Mutations in an antibody Fv directed at a Vibrio thiol:disulfide interchange protein

Target, the Vibrio thiol:disulfide interchange protein: AQDSMIEFKAPNEKYAITVFTDITCGYCVRLHSQIKEYNDLGITVRYLAYPRQGPQGQVADQMAAIWCSNDPKAAMHDAKVNRKTITADKDIAQCQKTIAQHYMLGHELGISGTPAIFLPNGEMVGGYLPAPQLLQRLQATQ

Starting heavy and light chains, each numbered sequentially: VH: EVQLVQSGAEVKKPGASVKVSCKASGYTFTNFNIYWVRQAPGQGLEWIGEIIPFDGITNFNEKFKSRATLTVDTSTSTAYLELSSLRSEDTAVYYCARDDQFDYWGQGTLVTVSS VL: DIQMTQSPSSLSASVGDRVTITCKASQNDNLVLAWFQQKPGKAPKGLIYSNDVLESGVPSRFSGSGSGTDFTLTISSLQPEDFATYYCQQDFGPPFTFGQGTKVEIK

Modelled complex:
């Protein structure tokens, strides 16, 4: 699954988190609007798709287009922050499969909403945490 | 400054429909989701549903799903709740709210259902 | 849909008391809760999100805790302005259901 994530890498990485996200979820958008703050504290953010309405449908297809763009990081930013419809640059069928695989992984891990943040030790933090509070949580698991 | 201004009070008969408006200003309307919540007299809060104004996607409390319709008009920055097949139990104040931090709520719209 | 059950439904306490309100989900682990305060005639106001994160401007006497299906709002030293009804809300994924409310009265 790691090679299918969209990664926002911290320049001085100290921790990496995995976030199951839905581009229509308000707190997911808020988390993304703060991506620089996470990165500045040494926290790399890796996204997996978790369309809240299921592995197929309008949101799943919008997310598939993001994963199938030539620049998925820019597409993710545009979709969440600039509220743009993303057009796929590649055959969307493969990315629809990827979105469904991400969704099923989240389902297997027992998440019921977004954002779902997984710490390096495997602990799930449900919902949005501001970057300083997430850093404190990460430090506590050392 | 962010404001959500709702339409005025309504009186309806059982079986009718009501449509409540929520006009947003002071922010980019399509960037935030809109919640709808109601509160019957002397009772607690009840979440009805949400709409994502950018593309019109909705999520509902199952209790309301068959009778509630949520829409937006992005050209006027207005969200709408329509509730059909009204019963006396639907008498309540209906609120719209922006779902980021929940600091911005409309003033509420009293809908009274009586014969 | 997940049911959120608050207890107690009402309570009376004195200024300075520690007040605890609980919220229990009918199912599912890993829920995320928000807490709201509502004063008579006013729209609700957010207090806590993501179980234990204070909203901006909320006094530090308010705190949230809990996980799984059992969650708690605590007011460490009750003040006169804390007279209100308090609601929990499941806030992880739709439906975003509320508890039935807890009315806090000051003696």
């Amino acid at each position: 699954a790691q090679d299918s994530m969209i990664e926002f890498k911290a320049p001085n990485e100290k921790y990496a988190i995995t976030v199951f996200t839905d581009i229509t979820c308000g707190y997911c958008v808020r988390l993304h609007s703060q991506i620089k703050e996470y990165n500045d504290l040494g926290i790399t953010v890796r996204y997996l798709a978790y369309p809240r309405q299921g592995p197929q449908g309008q949101v799943a297809d919008q997310m598939a287009a993001i994963w199938c763009s030539n620049d998925p990081k820019a597409a993710m930013h545009d979709a969440k922050v600039n509220r743009k419809t993303i057009t796929a640059d590649k055959d969307i069928a493969q990315c629809q499969k990827t979105i469904a695989q991400h969704y099923m992984l989240g389902h297997e891990l027992g998440i019921s909403g977004t954002p779902a943040i997984f710490l390096p030790n495997g602990e799930m933090v449900g919902g949005y945490l501001p970057a300083p509070q997430l850093l404190q949580r990460l430090q506590a698991t050392q | 400054e962010v404001q959500l201004v709702q339409s005025g009070a309504e009186v309806k008969k059982p079986g009718a429909s009501v449509k409540v408006s929520c006009k947003a200003s002071g922010y980019t309307f399509t960037n935030f989701n809109i919640y709808w919540v109601r509160q019957a007299p002397g009772q607690g809060l009840e979440w009805i549903g949400e709409i994502i104004p950018f593309d019109g996607i909705t999520n509902f409390n199952e209790k309301f799903k068959s009778r509630a319709t949520l829409t937006v008009d992005t050209s006027t920055s207005t969200a709408y709740l329509e509730l059909s097949s009204l019963r006396s139990e639907d008498t309540a104040v209906y609120y719209c709210a922006r779902d980021d931090q929940f600091d911005y709520w409309g003033q509420g719209t009293l809908v009274t259902v009586s014969s | 849909d997940i049911q959120m059950t608050q207890s107690p439904s009402s309570l009376s306490a004195s200024v300075g008391d520690r007040v605890t309100i609980t919220c229990k989900a009918s199912q599912n682990d890993n829920l995320v809760l928000a807490w709201f305060q509502q004063k008579p005639g006013k729209a609700p106001k957010g207090l806590i999100y993501s179980n234990d994160v204070l909203e901006s401007g909320v006094p530090s006497r308010f705190s949230g805790s809990g996980s799984g299906t059992d969650f708690t709002l605590t007011i460490s030293s009750l003040q006169p302005e804390d007279f209100a009804t308090y609601y929990c809300q499941q806030d992880f994924g739709p439906p975003f259901t509320f508890g039935q409310g807890t009315k806090v009265e000051i003696k």

All structures, and all gains, losses and neutral effects, were computational estimates rather than measurements.

1. With heavy Asp100Pro, the Fv was predicted to bind better than the starting design. In CDR-H3, Asp100 had formed a salt bridge with target Arg30. Proline gave this up and packed against Gly26, Tyr27 and Arg30 of the same target helix, suggesting that a compact, rigid ring suited this surface better than a charge. The candidate became the reference.

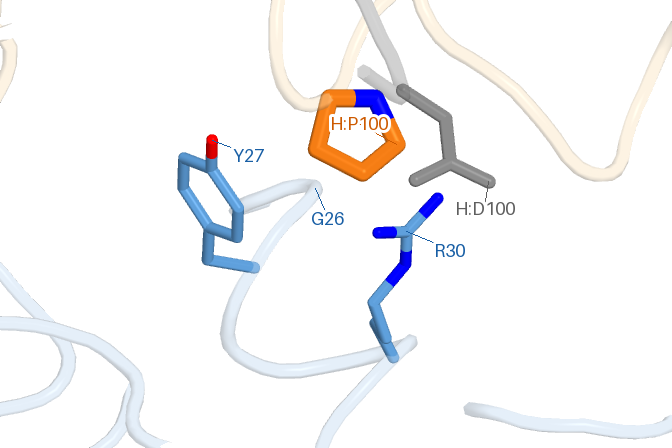
Heavy Asp100Pro, with the old side chain in gray, the new one in orange, and target Gly26, Tyr27 and Arg30 in blue. Throughout, dashed lines are the polar contacts of just the one model drawn; the description keeps to bonds found in a majority of the models.

2. Heavy Phe54Thr/Asp103Thr with light Asp52Glu was evaluated next, and was predicted to bind about as tightly as the reference, which was retained. Heavy Thr54, in CDR-H2, kept contact with target Arg83 but not Lys84, and heavy Thr103 lost the aspartate's salt bridge to target Arg30. Light position 52 only grazed target Arg137 with either acid. New hydrogen bonds from heavy Asn31 and Asn33 to target Arg83 may have offset the losses.

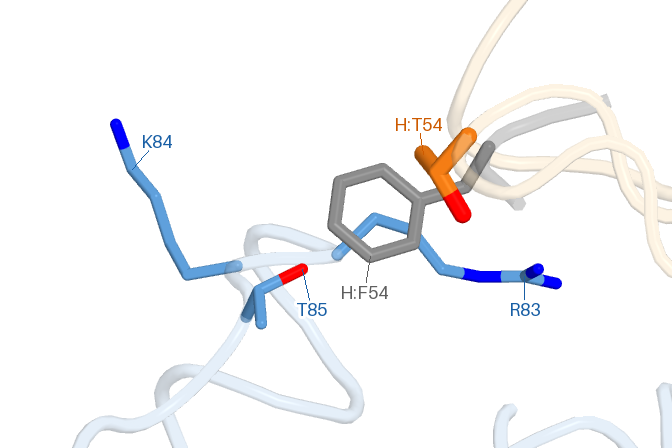
Heavy Phe54Thr beside target Arg83, Lys84 and Thr85.

3. Heavy Phe54Tyr with light Phe92Trp was classified as affinity-reducing in the prediction. Heavy Tyr54 lost contact with target Lys84. In CDR-L3, Phe92 had lain against target loop Ser112–Thr114 and nearby Ala116, Met124, Gly126 and Gly127. Tryptophan kept most of this packing and the backbone hydrogen bond to target Thr114, and added a bond to Ser112. The contacts did not clearly explain the decline.

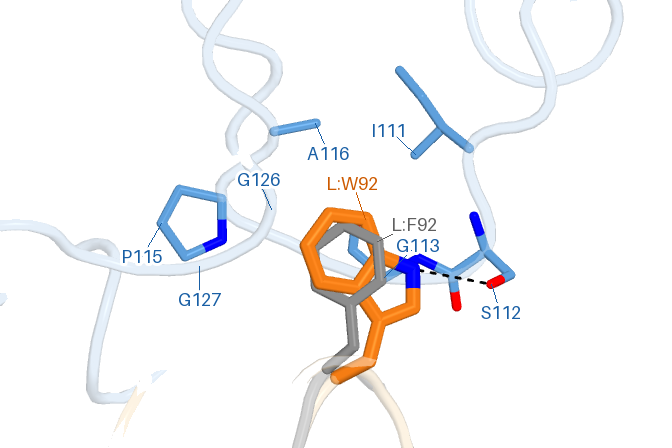
Light Phe92Trp among target Ser112, Gly113, Pro115, Ala116 and Gly126.

4. For heavy Ile52Val/Ile57Val with light Gly93Ser, the computed change in binding was an increase. In CDR-H2, Val52 kept its packing on target Thr24, while Val57 added Thr24 to its contacts with target Gln58 and Val59. Light Gly93 had scarcely reached the target, whereas serine hydrogen-bonded to Ser112, including its backbone. CDR-L1 also gained hydrogen bonds, from light Asp29 to the target Gly126 backbone and from light Asn30 to target Glu123 and the Met124 backbone. These bonds plausibly outweighed some lost light-chain packing, although no mutation could be credited individually. This candidate became the reference.

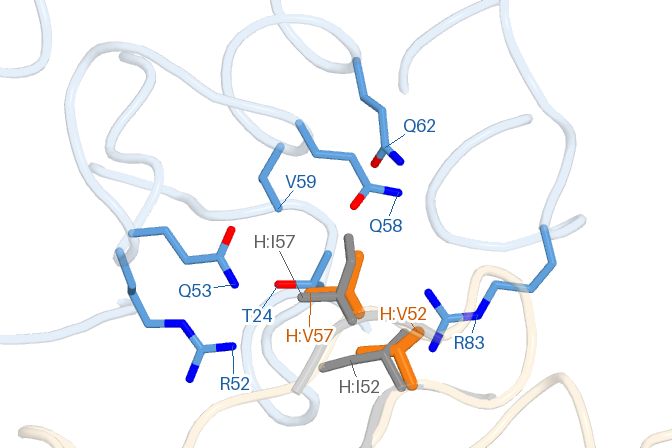
Heavy Ile52Val/Ile57Val near target Thr24, Gln58 and Val59.

5. Light Phe92Trp alone was a large predicted regression from the reference. Tryptophan kept all the packing partners of phenylalanine and hydrogen-bonded to target Ser112, but the backbone bond to target Thr114 disappeared. So did the bonds from light Asp29 to target Gly126 and from light Asn30 to target Glu123. The larger ring probably disturbed the close fit of the neighboring light-chain loops.

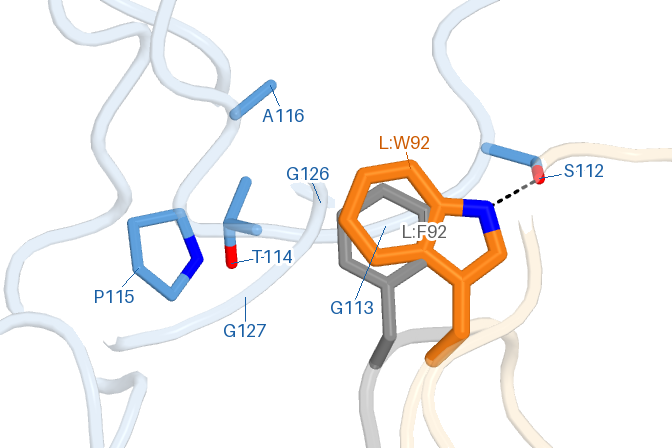
Light Phe92Trp against target Ser112 to Ala116, Gly126 and Gly127.

6. Introducing light Tyr49Gly/Phe92Ser/Pro94Met gave a large decline in predicted binding. Framework Tyr49 had lightly touched target Tyr27, Arg30, Tyr128 and Pro130, while glycine made no lasting contact. Ser92 exchanged the ring's broad packing and the bond to target Thr114 for a hydrogen bond to the target Gly126 backbone. Met94 packed against target Arg52, which proline had only brushed. The Fv shifted on the target and lost the same two CDR-L1 bonds as candidate 5. Removing two aromatic rings was a likely cause, but the effects were not separated.

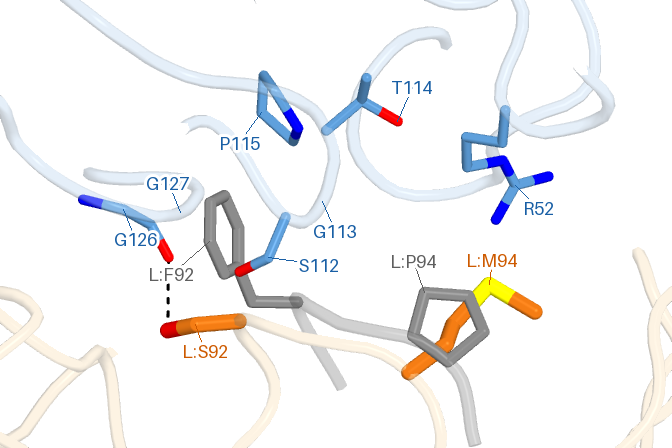
Light Phe92Ser/Pro94Met near target Arg52, Gly113, Thr114 and Gly126.

7. With light Val32Asn, the Fv was expected to bind worse than the reference. This CDR-L1 position kept its backbone hydrogen bond to target Gly126 and its packing on Gly127, but lost contact with Leu129. The bonds from light Asp29 to target Gly126 and light Asn30 to target Glu123 were again lost. A polar amide appeared to be a poor substitute for valine beside the target's leucine.

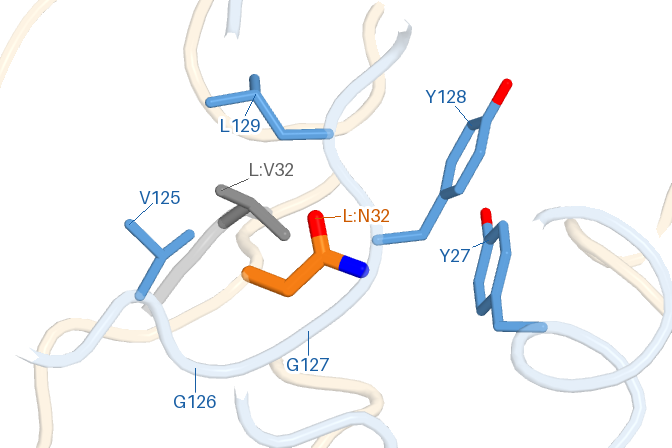
Light Val32Asn beside target Gly126, Gly127, Tyr128 and Leu129.

8. The candidate carrying heavy Phe54Tyr/Gln101Pro was modelled as binding about as tightly as the reference, which stayed in place. Heavy Phe54 had covered target Arg83, Lys84 and Thr85, while tyrosine packed only on Arg83. In CDR-H3, both Gln101 and Pro101 were marginal contacts near target Arg30. Light Pro94 gained packing on target Arg52, which may have compensated.

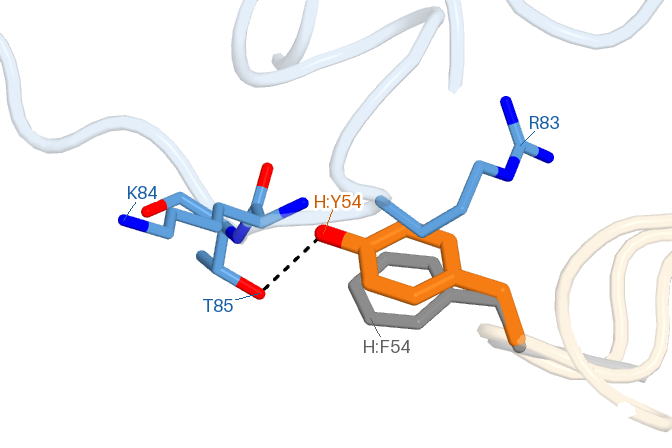
Heavy Phe54Tyr beside target Arg83, Lys84 and Thr85.

9. Light Asp29Asn/Phe92Ile was predicted to be affinity-reducing. Light Ile92 retained packing on target Gly113, Thr114 and Gly126, but lost Pro115, Ala116, Met124 and the backbone bond to Thr114. Light position 29 traded its bond to target Gly126 for one to Ser112, and light Asn30 lost its bonds to target Glu123, Met124 and Gly126. A salt bridge from heavy Asp103 to target Arg30 appeared. The branched side chain seemed to cover the site less well than a flat ring, though Asp29Asn may also have contributed.

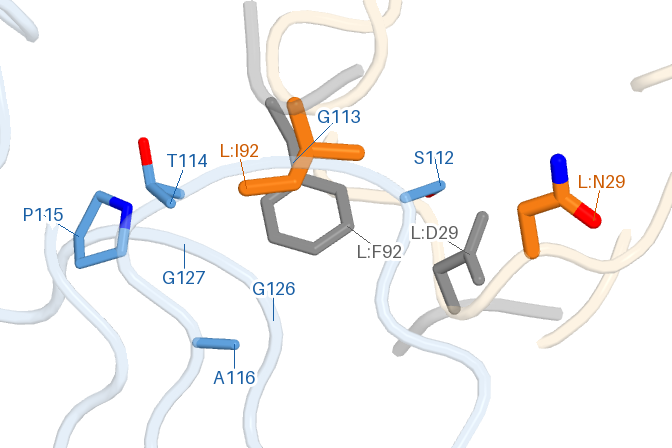
Light Asp29Asn/Phe92Ile near target Ser112 to Ala116 and Gly126.

10. The computed effect of heavy Asn31Lys with light Phe92Trp was a decrease in binding. In CDR-H1, Lys31 packed against target Arg83, which asparagine had hardly touched, but brought two positive side chains together. Light Trp92 again bonded to target Ser112 and lost the backbone bond to Thr114, while CDR-L1 lost bonds to target Glu123, Met124 and Gly126. The resemblance to candidate 5 pointed to the tryptophan.

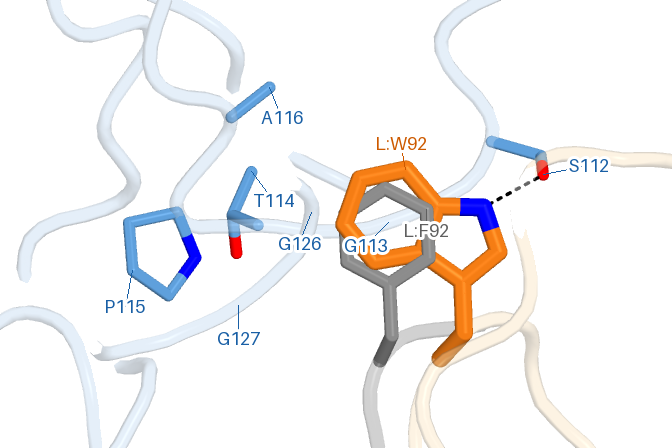
Light Phe92Trp with target Ser112 to Ala116, Gly126 and Gly127.

11. Heavy Phe54Tyr with light Phe92Trp, now made in the reference from candidate 4, was a large predicted regression. Heavy Tyr54 packed on target Arg83 and Lys84 and hydrogen-bonded to Thr85. However, light Trp92 lost packing on target Met124 and the backbone bond to Thr114, the Fv moved on the target, and CDR-L1 lost the same bonds as in candidate 10. The added heavy-chain hydrogen bonds apparently could not repay the light-chain disruption.

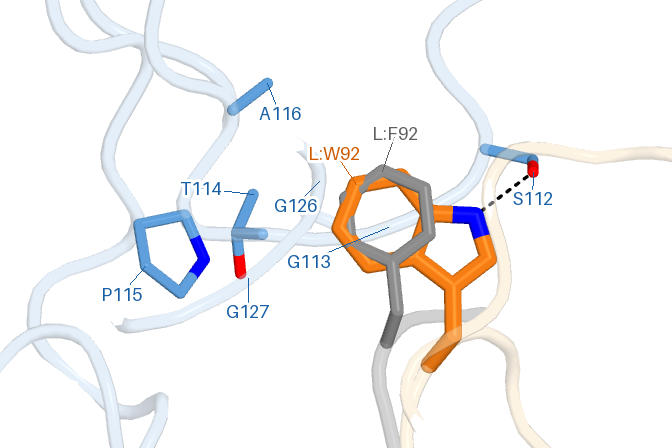
Light Phe92Trp alongside target Ser112, Thr114, Pro115 and Gly126.

12. Introducing heavy Phe54Tyr with light Val53Phe/Phe92Trp produced a steep decline in modelled binding. In CDR-L2, Phe53 extended the valine's packing on target Gln133 to Leu129 and Pro130. Heavy Tyr54 kept only target Arg83. Light Trp92 again lacked the target Met124 contact and Thr114 backbone bond, and CDR-L1 lost bonds to target Glu123 and Gly126. Any benefit of Phe53 could not be judged in the presence of the tryptophan.

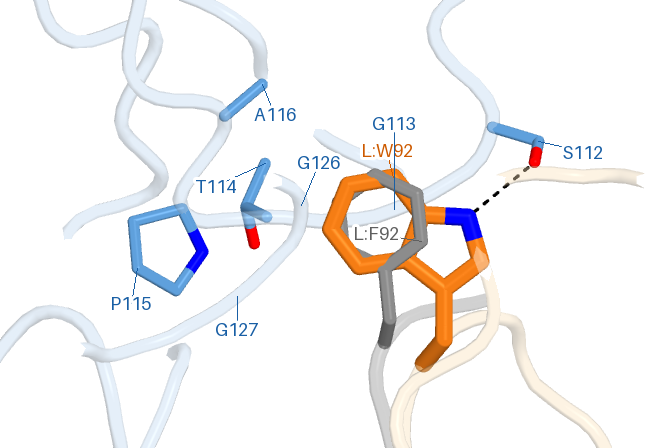
Light Phe92Trp next to target Gly113, Thr114, Ala116 and Gly127.

13. With heavy Phe54Tyr/Gln101Gly and light Phe92Trp, the Fv was predicted to bind worse than the reference. Heavy Tyr54 packed on target Arg83 and Lys84 and hydrogen-bonded to Gln62. Heavy Gly101 remained peripheral, near target Tyr27, while the backbone of heavy Pro100 bonded to target Arg30. Light Trp92 once more came with the loss of the target Thr114 backbone bond and of CDR-L1 bonds to Glu123, Met124 and Gly126, which probably outweighed these additions.

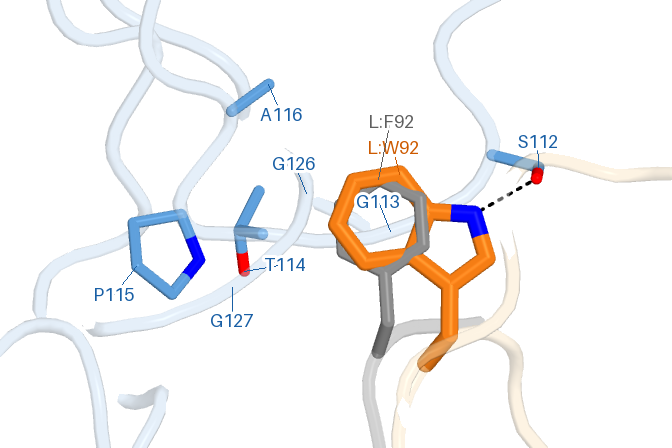
Light Phe92Trp facing target Ser112 to Ala116, Gly126 and Gly127.

14. The candidate carrying heavy Phe54Tyr/Asp55Leu was predicted to bind more tightly than the reference, and replaced it. Heavy Tyr54 packed on target Arg83 and Lys84, though not Thr85. Heavy Asp55 had hydrogen-bonded to target Gln62, whereas Leu55 bonded through its backbone to Gln58. Heavy Asn31 gained packing on target Arg83, and light Gln27 and Phe92 gained contacts with target Ser112. Since Tyr54 had brought no net gain in earlier combinations, replacing the charged Asp55 may have mattered, but neither mutation was tested alone.

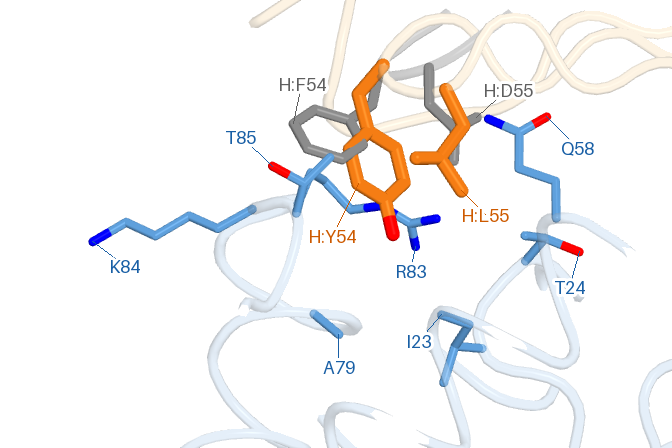
Heavy Phe54Tyr/Asp55Leu near target Thr24, Gln58, Arg83 and Lys84.

Candidate 14 was the best design overall, with much better predicted binding than the start and a confidently modelled interface. It carried heavy Ile52Val/Phe54Tyr/Asp55Leu/Ile57Val/Asp100Pro and light Gly93Ser.

Final sequence: VH: EVQLVQSGAEVKKPGASVKVSCKASGYTFTNFNIYWVRQAPGQGLEWIGEIVPYLGVTNFNEKFKSRATLTVDTSTSTAYLELSSLRSEDTAVYYCARDPQFDYWGQGTLVTVSS VL: DIQMTQSPSSLSASVGDRVTITCKASQNDNLVLAWFQQKPGKAPKGLIYSNDVLESGVPSRFSGSGSGTDFTLTISSLQPEDFATYYCQQDFSPPFTFGQGTKVEIK

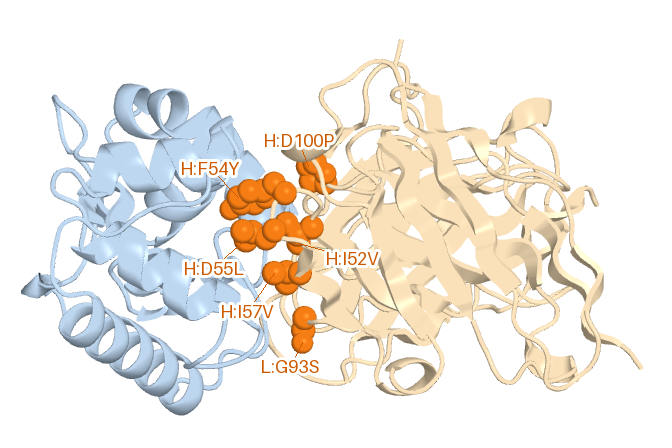
The final complex, with the target in pale blue, the Fv in pale orange and the side chains that differ from the start as orange spheres.

On the light chain, the predictions favored Phe92 lying against target Ser112–Ala116 and Gly126, with its backbone bonded to Thr114. They also favored nonpolar Val32 beside target Leu129. The best design supported these with Ser93 bonded to target Ser112, and Asp29 and Asn30 bonded to the backbone of the target's Met124–Gly126 strand.

On the heavy chain, the predictions favored proline over aspartate at position 100, against target Gly26, Tyr27 and Arg30. As parts of combinations, they favored valines at 52 and 57 near target Thr24 and Val59, and Tyr54 with Leu55 near target Arg83, Lys84 and Gln58. The salt bridge from heavy Glu50 to target Arg52 and the bonds from heavy Thr58 and Asn59 to target Gln53 were present in both the starting and final designs, but were not tested.

The predictions argued most strongly against tryptophan at light 92, which lowered modelled binding in every combination despite its extra hydrogen bond. Candidates with serine or isoleucine there, or asparagine at light 32, also fared worse. Overall, they favored preserving the light chain's close backbone fit to the target over adding side-chain contacts at its expense.